# Reading an interface swap by swap: a minibinder against ATPase P

Target, bacterial ATPase P (possibly one domain of it): MLKFSIPFRENYDIEELVFDYNGTLATDGKMAEAVYRRLVALARELRVTVITADTYGTVKKELENTGIEVRIISRERGTLEKKEYVESLGRQKVIAFGNGANDALMLEAAAIGVVVMNPEGVSLEAMAKGDLMVASITDALDLIDRPGRLVAGLRR

Starting binder, a 90-residue minibinder: MPNELTIPLPGAKVFEMSLRLPGGGVVRLEPATVDGETAVRVTRLDPSVPLTADDLKFIARVLAYEADDDDDAERARRLYERLAKAFLES

Folding the sequences together gives this model.
């Protein structure tokens, strides 16, 4: 459980981290070993979900036995399904991470939406709906290890 | 180094958001107007942490995305040069 307060915004009691896979955790279909290790470490302390279409089942197999939940969504309704999943977890308990247009509703729904710059790019829709933008997935993961960075980035 | 800079960004859709920078600092981006044109106000939220060239490159890339779909690399380079002049050459 991750607890912190942001002056003039809210108190937070975060239990759930929800990550998009392609374009957020992965670049060109691959997640770096260092990112994988950090994600697994986070899953020991918070509930971690990777939300993806995973057409070939490769993400689910990659994360098997890690303690990370893989939530499968459809290609045609994925944007709405990501939002619905965040809502099902209790929006106020969730930090969501994404980069694409199909992440925008999820980012808006979460308590904190983090937009992750990725070599594959970032969508205007995600940028419009997120609360905080970071330069890389590594910087996004650092937010959780150092929640003072969330406070500094979002206080007024 | 100034704490705030307003940059004309004609044709852009500027979104209010915070950027956590690679060098450890943080800036706020806010919509603004300069001479009747769309602009962005960039505010350092922690002035004790200086902005680096890498920070300004990241800011420039974000602003290029907000400005238009055209040649983002060239726009980002021009925005970086303006940011560097304002923040690094103070």
């Amino acid at each position: 459980m991750l607890k912190f307060s942001i002056p003039f915004r809210e108190n937070y009691d975060i239990e759930e981290l929800v990550f998009d896979y392609n374009g957020t955790l992965a670049t060109d279909g691959k997640m770096a070993e260092a990112v994988y290790r950090r994600l697994v470490a986070l899953a020991r302390e918070l509930r971690v979900t990777v939300i993806t279409a995973d057409t070939y089942g490769t993400v689910k197999k990659e994360l098997e036995n890690t303690g990370i939940e893989v939530r499968i969504i459809s290609r045609e309704r994925g944007t709405l399904e990501k939002k619905e999943y965040v809502e099902s977890l209790g929006r106020q308990k969730v930090i969501a991470f994404g980069n694409g247009a199909n992440d925008a509703l999820m980012l808006e729904a979460a308590a904190i939406g983090v937009v992750v710059m990725n070599p594959e790019g970032v969508s205007l829709e995600a940028m419009a709906k997120g609360d905080l933008m970071v330069a890389s997935i590594t910087d996004a993961l650092d937010l959780i290890d150092r929640p003072g960075r969330l406070v500094a980035g979002l206080r007024r | 180094m100034p704490n705030e800079l307003t940059i004309p960004l004609p044709g852009a859709k500027v979104f209010e958001m915070s950027l956590r920078l690679p060098g450890g600092g943080v800036v706020r981006l806010e919509p603004a107007t300069v001479d009747g044109e769309t602009a962005v106000r960039v505010t350092r939220l922690d002035p004790s942490v200086p902005l680096t060239a890498d920070d300004l490159k990241f800011i420039a890339r974000v602003l290029a995305y907000e400005a238009d779909d055209d040649d983002d690399a060239e726009r980002a380079r021009r925005l970086y040069e303006r940011l560097a002049k304002a923040f690094l050459e103070s």

Every structure here was generated by a model, and every binding effect was predicted by scoring those modelled interfaces; nothing was measured. Whether any of these designs really binds is unknown.

The target site was largely nonpolar. Met117, Met127, Met133, Val134 and Ala135 made up much of its surface, with Gly153 to one side and the positively charged Arg149 close by. The starting binder met it with two elements. From its loop and strands, Phe15, Met17, Leu19 and Val26 offered nonpolar side chains, while the backbones of Ser18 and Arg20 hydrogen-bonded to the backbone of target Met133. From its first helix came Phe58, Arg61, Val62, Tyr65 and Glu66.

Each variant below was compared with the incumbent, the best design at that point. A variant that ranked higher became the new incumbent; otherwise the incumbent stayed.

## V26A

The V26A swap shortened a nonpolar side chain on the binder's third strand, and the variant ranked lower than the incumbent. Val26 had packed against target Gly153. With Ala26 the model found no placement it could trust, so the new contacts cannot be read. Alanine is smaller than valine, and it may simply have filled less of the space beside Gly153. The starting design remained the incumbent.

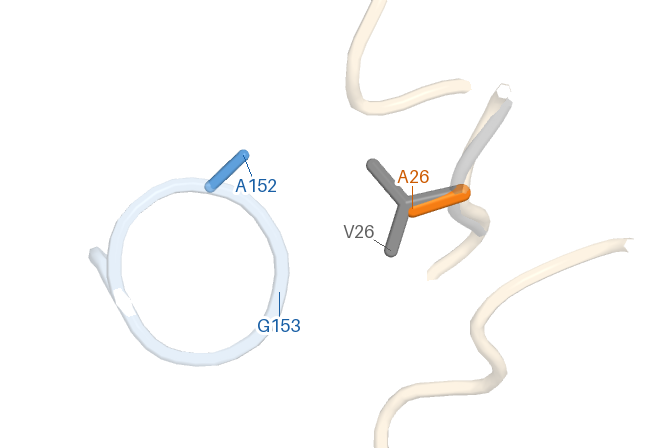
Close-up of V26A, with the old side chain in gray, the new one in orange and target residues Ala152 and Gly153 in blue. In every panel, a dashed line is a polar contact in that particular model; some don't hold up in repeat predictions, and the text doesn't count them.

## S18H

S18H put a larger, aromatic side chain on the second strand, and predicted affinity was essentially unchanged. Ser18 had paired with Met133 through its backbone, while its side chain hydrogen-bonded to the backbone of Gly153 and rested on that residue. His18 kept both hydrogen bonds but leaned on target Leu154 instead. Elsewhere, binder Arg20 lost its side chain's hydrogen bond to the backbone of Arg149. The preserved hydrogen bonds may explain why so little changed. The swap was not carried forward.

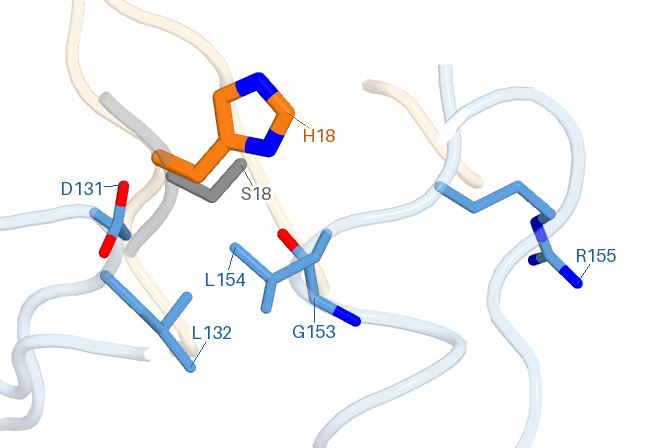
Close-up of S18H, with target residues Asp131, Leu132, Gly153, Leu154 and Arg155.

## S18N

At the same position, S18N was a poorer predicted binder than the incumbent. Ser18's two hydrogen bonds, to Met133 and Gly153, were the contacts at stake, but the model gave no reliable pose for the Asn18 variant. Asparagine is polar and can hydrogen-bond, as serine and histidine can, so the contacts do not explain why it fared worse than either. The incumbent stood.

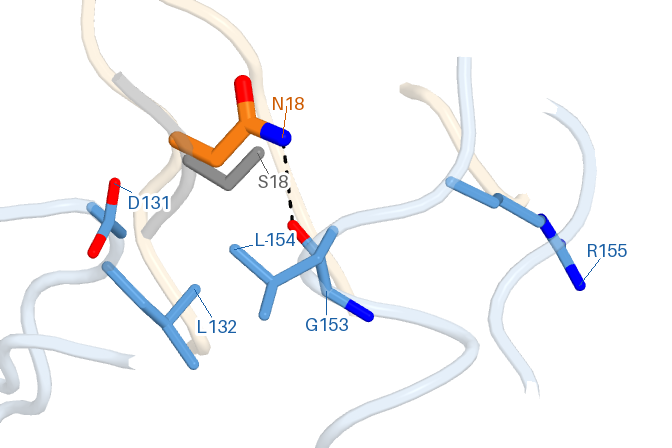
Close-up of S18N, with target residues Asp131, Leu132, Gly153, Leu154 and Arg155.

## L19Q/F58Y

This variant joined L19Q, on the second strand, with F58Y, on the first helix, and it underperformed the incumbent in silico. Leu19 had packed on target Met133, and Phe58 had covered Met117, Met133, Val134 and Ala135. No dependable interface was modelled for the pair. Both swaps brought polar groups to a nonpolar patch, which may have cost some of the fit, but the two were never separated, so neither can be blamed alone. The incumbent was kept.

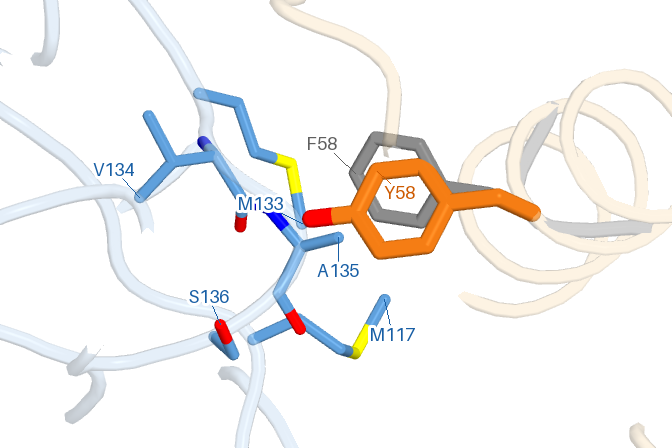
Close-up of F58Y from the L19Q/F58Y variant, laid onto the earlier design's pose, with target residues Met117, Met133, Val134, Ala135 and Ser136.

## F15R/V26R

Here F15R, in the loop before the second strand, was paired with V26R on the third strand, and predicted affinity was lower. Phe15 had sat against target Met127 and Ala128, and Val26 against Gly153. The model could not settle on a pose for the double variant. Two positive charges now faced nonpolar neighbors, a likely mismatch, though the pair does not show which arginine mattered more. Neither swap was carried forward.

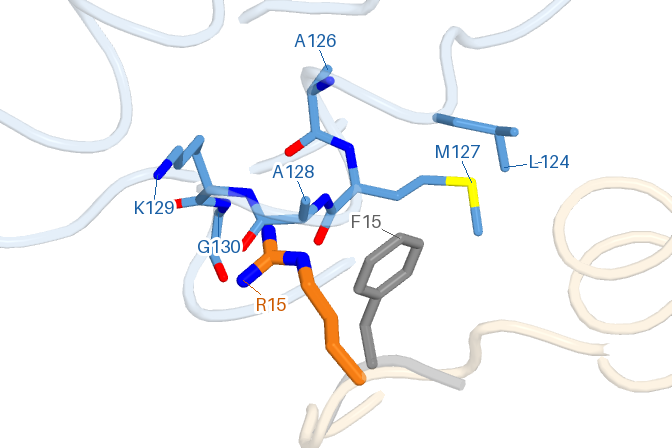
Close-up of F15R from the F15R/V26R variant, laid onto the earlier design's pose, with target residues Leu124, Ala126, Met127, Ala128, Lys129 and Gly130.

## M17L/E66D

M17L exchanged one nonpolar side chain for another on the second strand, while E66D shortened an acidic one on the first helix; together they outperformed the incumbent in silico. Met17 had touched target Met127 and Met133. Leu17 kept both and added Asp131 and Leu132. Asp66, by contrast, no longer held Glu66's contact with Met127, and binder Arg61 came away from Met117. The broader contact of Leu17 may have helped, but the variant does not divide the credit between the swaps. It became the new incumbent, carrying Leu17 and Asp66.

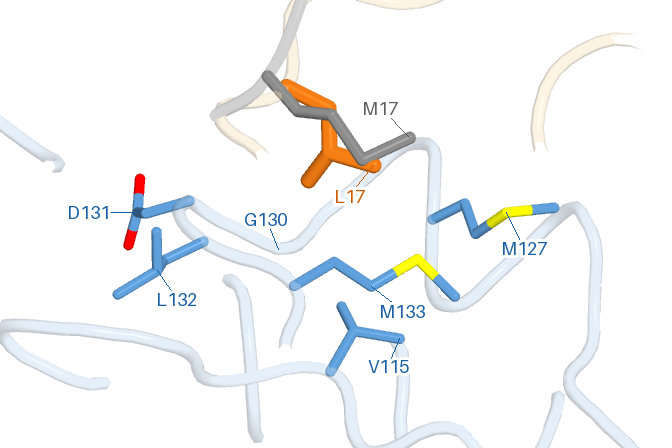
Close-up of M17L from the M17L/E66D variant, with target residues Val115, Met127, Gly130, Asp131, Leu132 and Met133.

## F15Y/F58W

F15Y and F58W each replaced a phenylalanine with another aromatic residue, and the variant ranked far lower than the incumbent. Phe15 had been packing on target Leu124, Met127 and Ala128, and Phe58 on Met117 and Ala135. Neither set of contacts could be followed, because no trustworthy pose emerged. Tyrosine and tryptophan are both larger and more polar than phenylalanine, which may have suited these nonpolar surroundings less well. The swaps were tested only together, so the large drop belongs to the pair. The incumbent was unchanged.

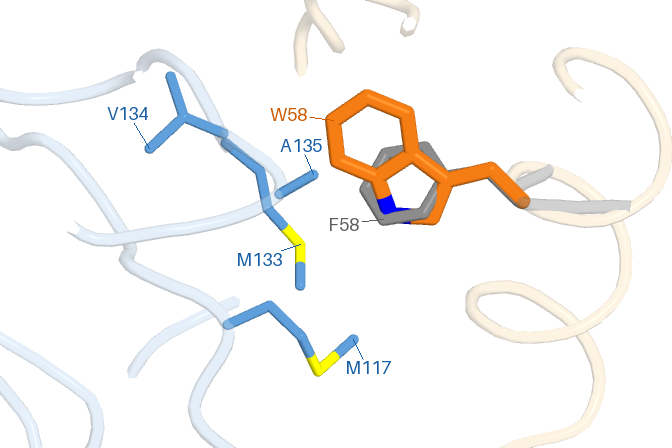
Close-up of F58W from the F15Y/F58W variant, laid onto the earlier design's pose, with target residues Met117, Met133, Val134 and Ala135.

## L17N/V26H

L17N and V26H placed polar side chains on two neighboring strands, and the variant was predicted to diminish binding by a large margin. In the incumbent, Leu17 covered target Met127, Asp131, Leu132 and Met133, while Val26 rested on Ala152 and Gly153. The model offered no convincing interface for the replacements. Losing two nonpolar side chains at once is a plausible cause, but the share owed to each is unknown. The incumbent held its place.

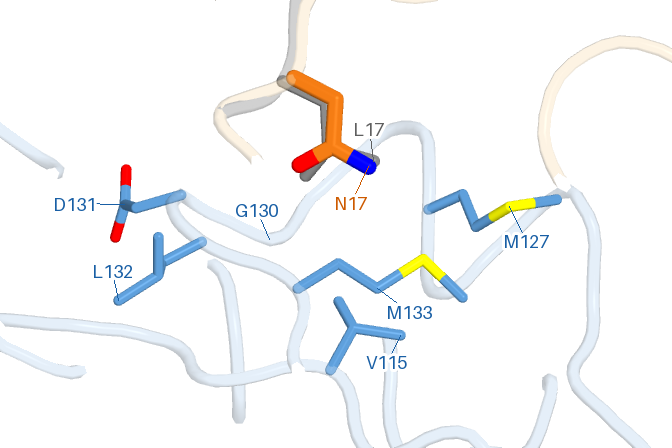
Close-up of L17N from the L17N/V26H variant, laid onto the earlier design's pose, with target residues Val115, Met127, Gly130, Asp131, Leu132 and Met133.

## L17Y

L17Y changed position 17 alone, and it was a far poorer predicted binder than the incumbent. Leu17's contacts with target Met127, Asp131, Leu132 and Met133 could not be traced in the variant, whose pose was too uncertain to read. Tyrosine is bulkier than leucine and carries a hydroxyl group, so it may not have fitted where leucine and methionine did. With no second swap present, this large loss can be assigned to position 17. Leu17 stayed.

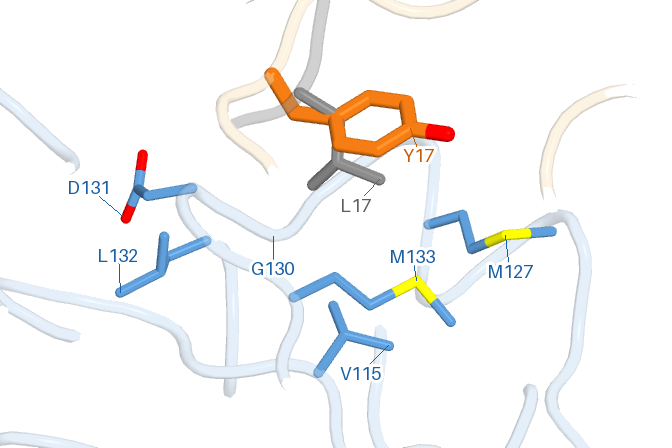
Close-up of L17Y, laid onto the earlier design's pose, with target residues Val115, Met127, Gly130, Asp131, Leu132 and Met133.

## D46S

D46S replaced an acidic loop residue with a small, uncharged one, and the variant ranked higher than the incumbent. Asp46 had made only marginal contact with target Arg155, and Ser46 made no lasting contact at all. Farther away, binder Arg61 regained its packing on Met117. An acid near an arginine would ordinarily be expected to help, so the local contacts do not account for the gain. The variant became the incumbent, adding Ser46 to Leu17 and Asp66.

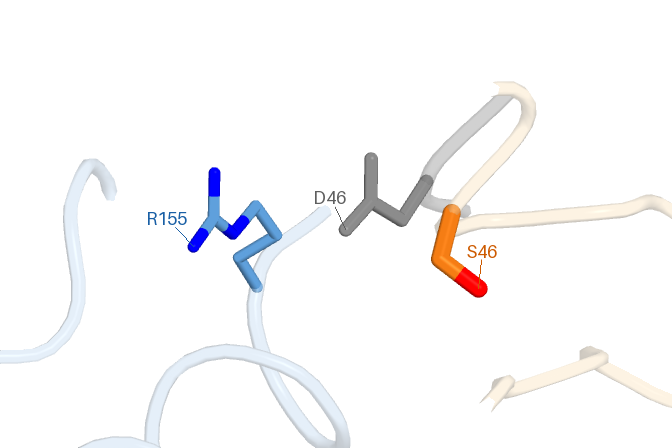
Close-up of D46S, with target residue Arg155.

## S18H/V26A

Two swaps seen earlier, S18H and V26A, were combined on the newer incumbent, and predicted affinity was far lower. His18 kept its backbone hydrogen bond with target Met133 and its side chain's bond to the backbone of Gly153, but lost a backbone bond with Asp131 and shifted its packing from Leu132 and Gly153 to Leu154. Ala26 only grazed Ala152 and Gly153, where Val26 had packed on Gly153. Leu17 also lost Asp131, while Phe58 gained Val134. The weakened contact at position 26 may have contributed, but this variant alone cannot separate the swaps. The incumbent remained.

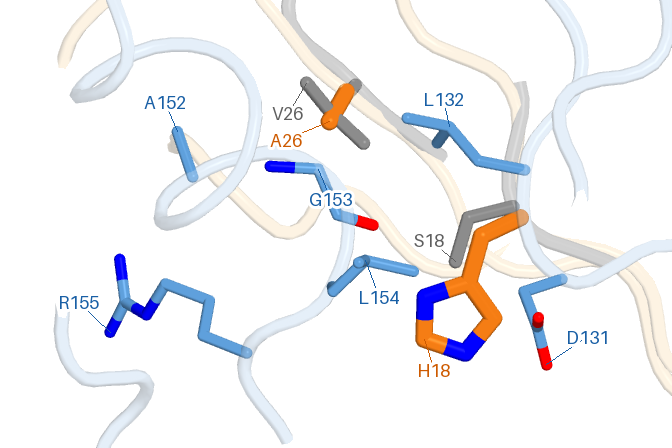
Close-up of S18H/V26A, with target residues Asp131, Leu132, Ala152, Gly153, Leu154 and Arg155.

## F15T

F15T traded an aromatic side chain for a small, polar one, and the variant ranked lower. Phe15 had packed on target Leu124, Met127 and Ala128; Thr15 kept only a slight touch on Ala128. The smaller side chain probably could not cover the same nonpolar surface. Phe15 was retained.

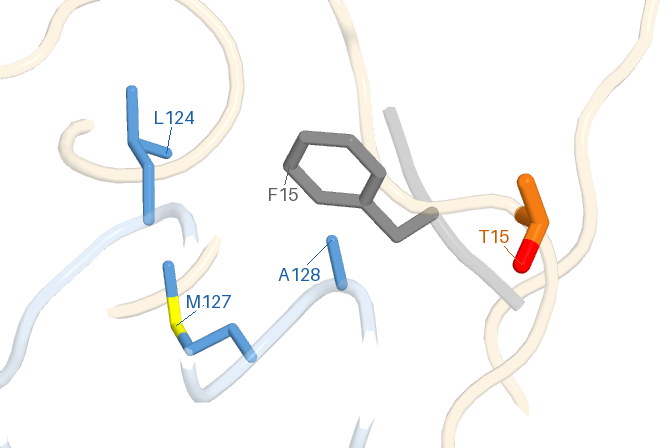
Close-up of F15T, with target residues Leu124, Met127 and Ala128.

## R20D

R20D reversed the charge at position 20 on the second strand, and it was predicted to diminish binding strongly. Arg20 had paired with target Met133 through its backbone and packed along Arg149, despite the like charges. No reliable pose was found for Asp20. Opposite charges should have favored aspartate beside Arg149, so simple charge matching does not explain the result; the shorter side chain may have given up useful packing. Arg20 stayed in the incumbent.

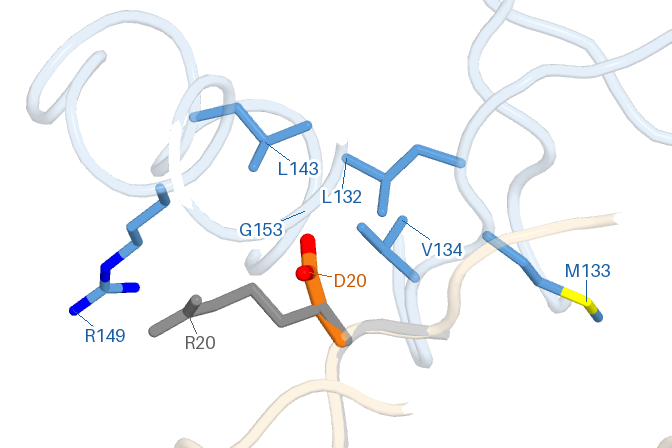
Close-up of R20D, laid onto the earlier design's pose, with target residues Leu132, Met133, Val134, Leu143, Arg149 and Gly153.

## S18H, on its own again

S18H was then tested alone on the newer incumbent, and its predicted affinity was level with it. His18 preserved the backbone hydrogen bonds with target Asp131 and Met133, as well as the side chain's bond to the backbone of Gly153, while its packing moved to Leu154. Phe58 gained Val134 and Leu17 lost Asp131. Since His18 alone cost nothing noticeable, the steep drop of S18H/V26A pointed to Ala26, either by itself or in combination with His18. Ser18 was kept.

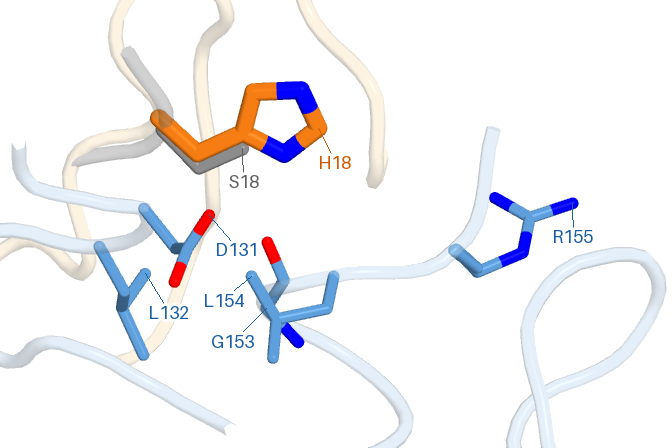
Close-up of S18H on the newer incumbent, with target residues Asp131, Leu132, Gly153, Leu154 and Arg155.

## A60G

A60G altered a first-helix residue that had no steady contact with the target, and the variant ranked about level with the incumbent. Gly60 made no steady contact either. Two distant contacts disappeared, Phe15 with target Leu124 and Arg61 with Met117, without a noticeable change in rank. A position away from the interface may have little direct influence on it. Ala60 remained.

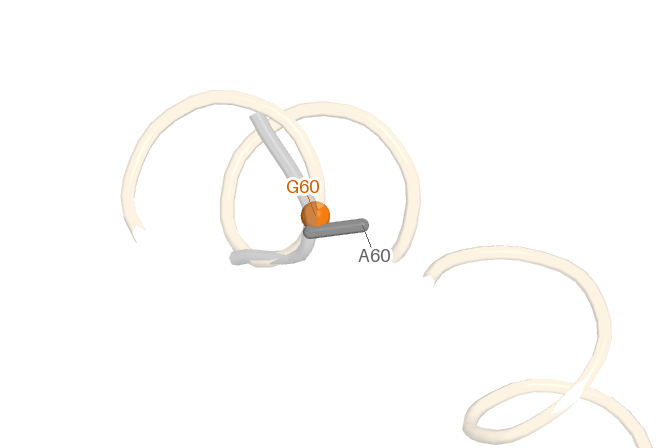
Close-up of A60G, where no target residue is close enough to be drawn.

## V26E

V26E introduced a negative charge on the third strand, and predicted affinity was lower than the incumbent's. Glu26 still packed on target Gly153 and even added Ala152, so contact was not lost at the position itself. Leu17, however, let go of Asp131, and Ser18 of Leu132. A charged side chain was probably a poor match for these small, nonpolar neighbors, even while touching them. Val26 stayed in place.

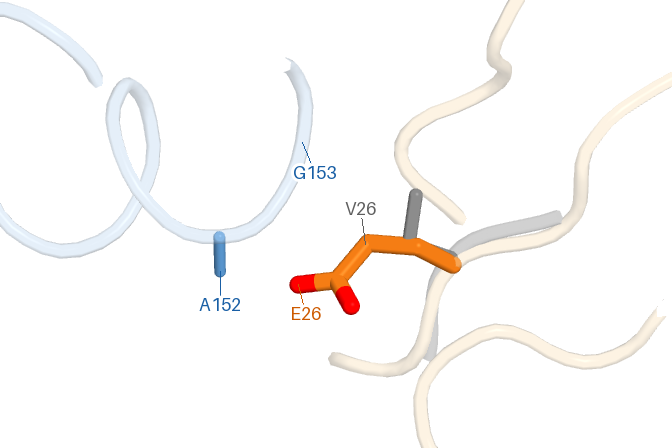
Close-up of V26E, with target residues Ala152 and Gly153.

## F15A

F15A cut the loop's aromatic side chain back to a methyl group, and the variant underperformed the incumbent in silico. Ala15 merely brushed target Met127 and Ala128, and it lost Leu124 altogether. Leu17 also lost Asp131. As alanine is nonpolar, the loss suggests that size matters here as well as polarity. Phe15 was kept once more.

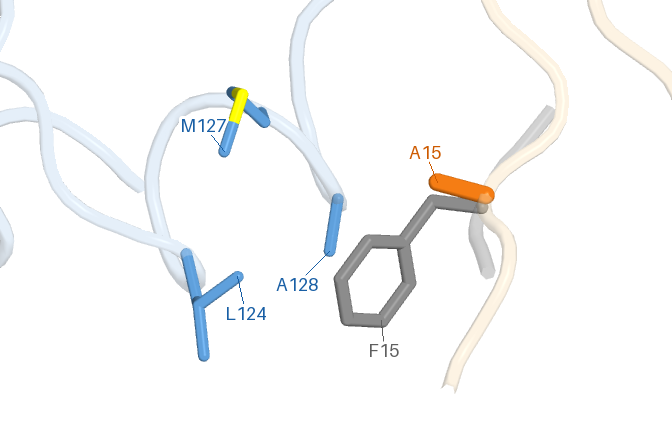
Close-up of F15A, with target residues Leu124, Met127 and Ala128.

## D66M

D66M replaced a short acidic side chain on the first helix with a long nonpolar one, and the variant ranked far higher than the incumbent. Asp66 had barely reached target Leu124, whereas Met66 packed firmly on Met127. Arg20 and Phe58 both gained Val134, and binder Asp69 gained Leu124. There were losses too: Leu17 gave up Asp131, and Ser18 gave up its backbone bond with Asp131 and its packing on Leu132. A nonpolar side chain against Met127 likely suited the site better than a charged one. The variant became the incumbent.

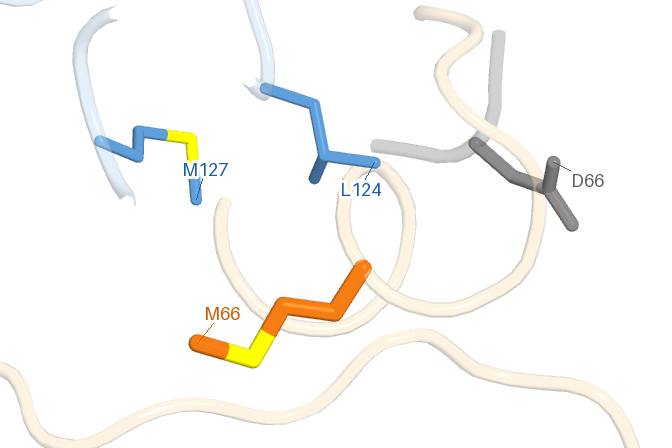
Close-up of D66M, with the old binder laid onto the new pose and target residues Leu124 and Met127.

## The final design

The best predicted binder was this last variant, which carried M17L, D46S and, relative to the start, E66M. It ranked far higher than the starting design, and its modelled interface was a confident one.

Final binder: MPNELTIPLPGAKVFELSLRLPGGGVVRLEPATVDGETAVRVTRLSPSVPLTADDLKFIARVLAYMADDDDDAERARRLYERLAKAFLES

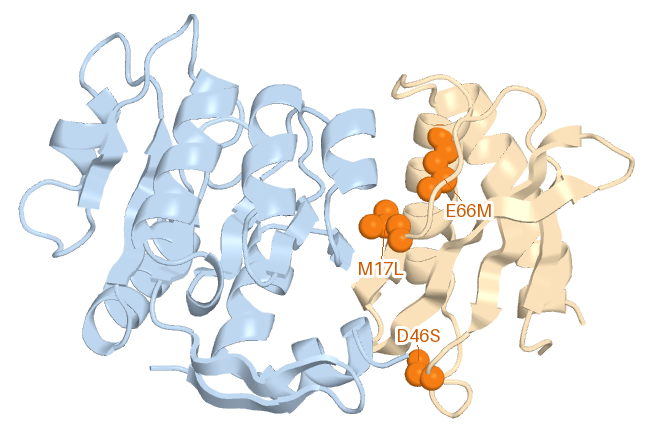
The whole final complex, with the target in pale blue, the binder in pale orange and the side chains that differ from the start as orange spheres.

## What this target wants from a binder

The predictions favored a nonpolar binder face over Met117, Leu124, Met127, Met133 and Ala135. Position 15 called for phenylalanine: alanine and threonine each lost on their own, and arginine and tyrosine lost in pairs. Position 17 favored a medium-sized nonpolar side chain. Leucine was carried forward, though its advantage over methionine was never isolated, while tyrosine lost heavily. Position 66 gave the clearest gain, with methionine far ahead of aspartate over Met127.

Beside Gly153, position 26 favored valine; alanine was too small and glutamate ranked lower despite keeping contact. Position 18 accepted serine or histidine, both of which kept the hydrogen bonds to Met133 and Gly153, but not asparagine, for reasons the contacts leave open. Position 20 favored arginine over aspartate, even next to Arg149. Leu19 and Phe58 also looked worth keeping, though their replacements were tested only in pairs.

The predictions advised against polar or charged swaps in the nonpolar core, and against trimming side chains that fill it. They also cautioned against judging a design by one contact. Leu17's touch on Asp131 vanished in variants that ranked lower, level and far higher, and D46S gained without any local contact to explain it.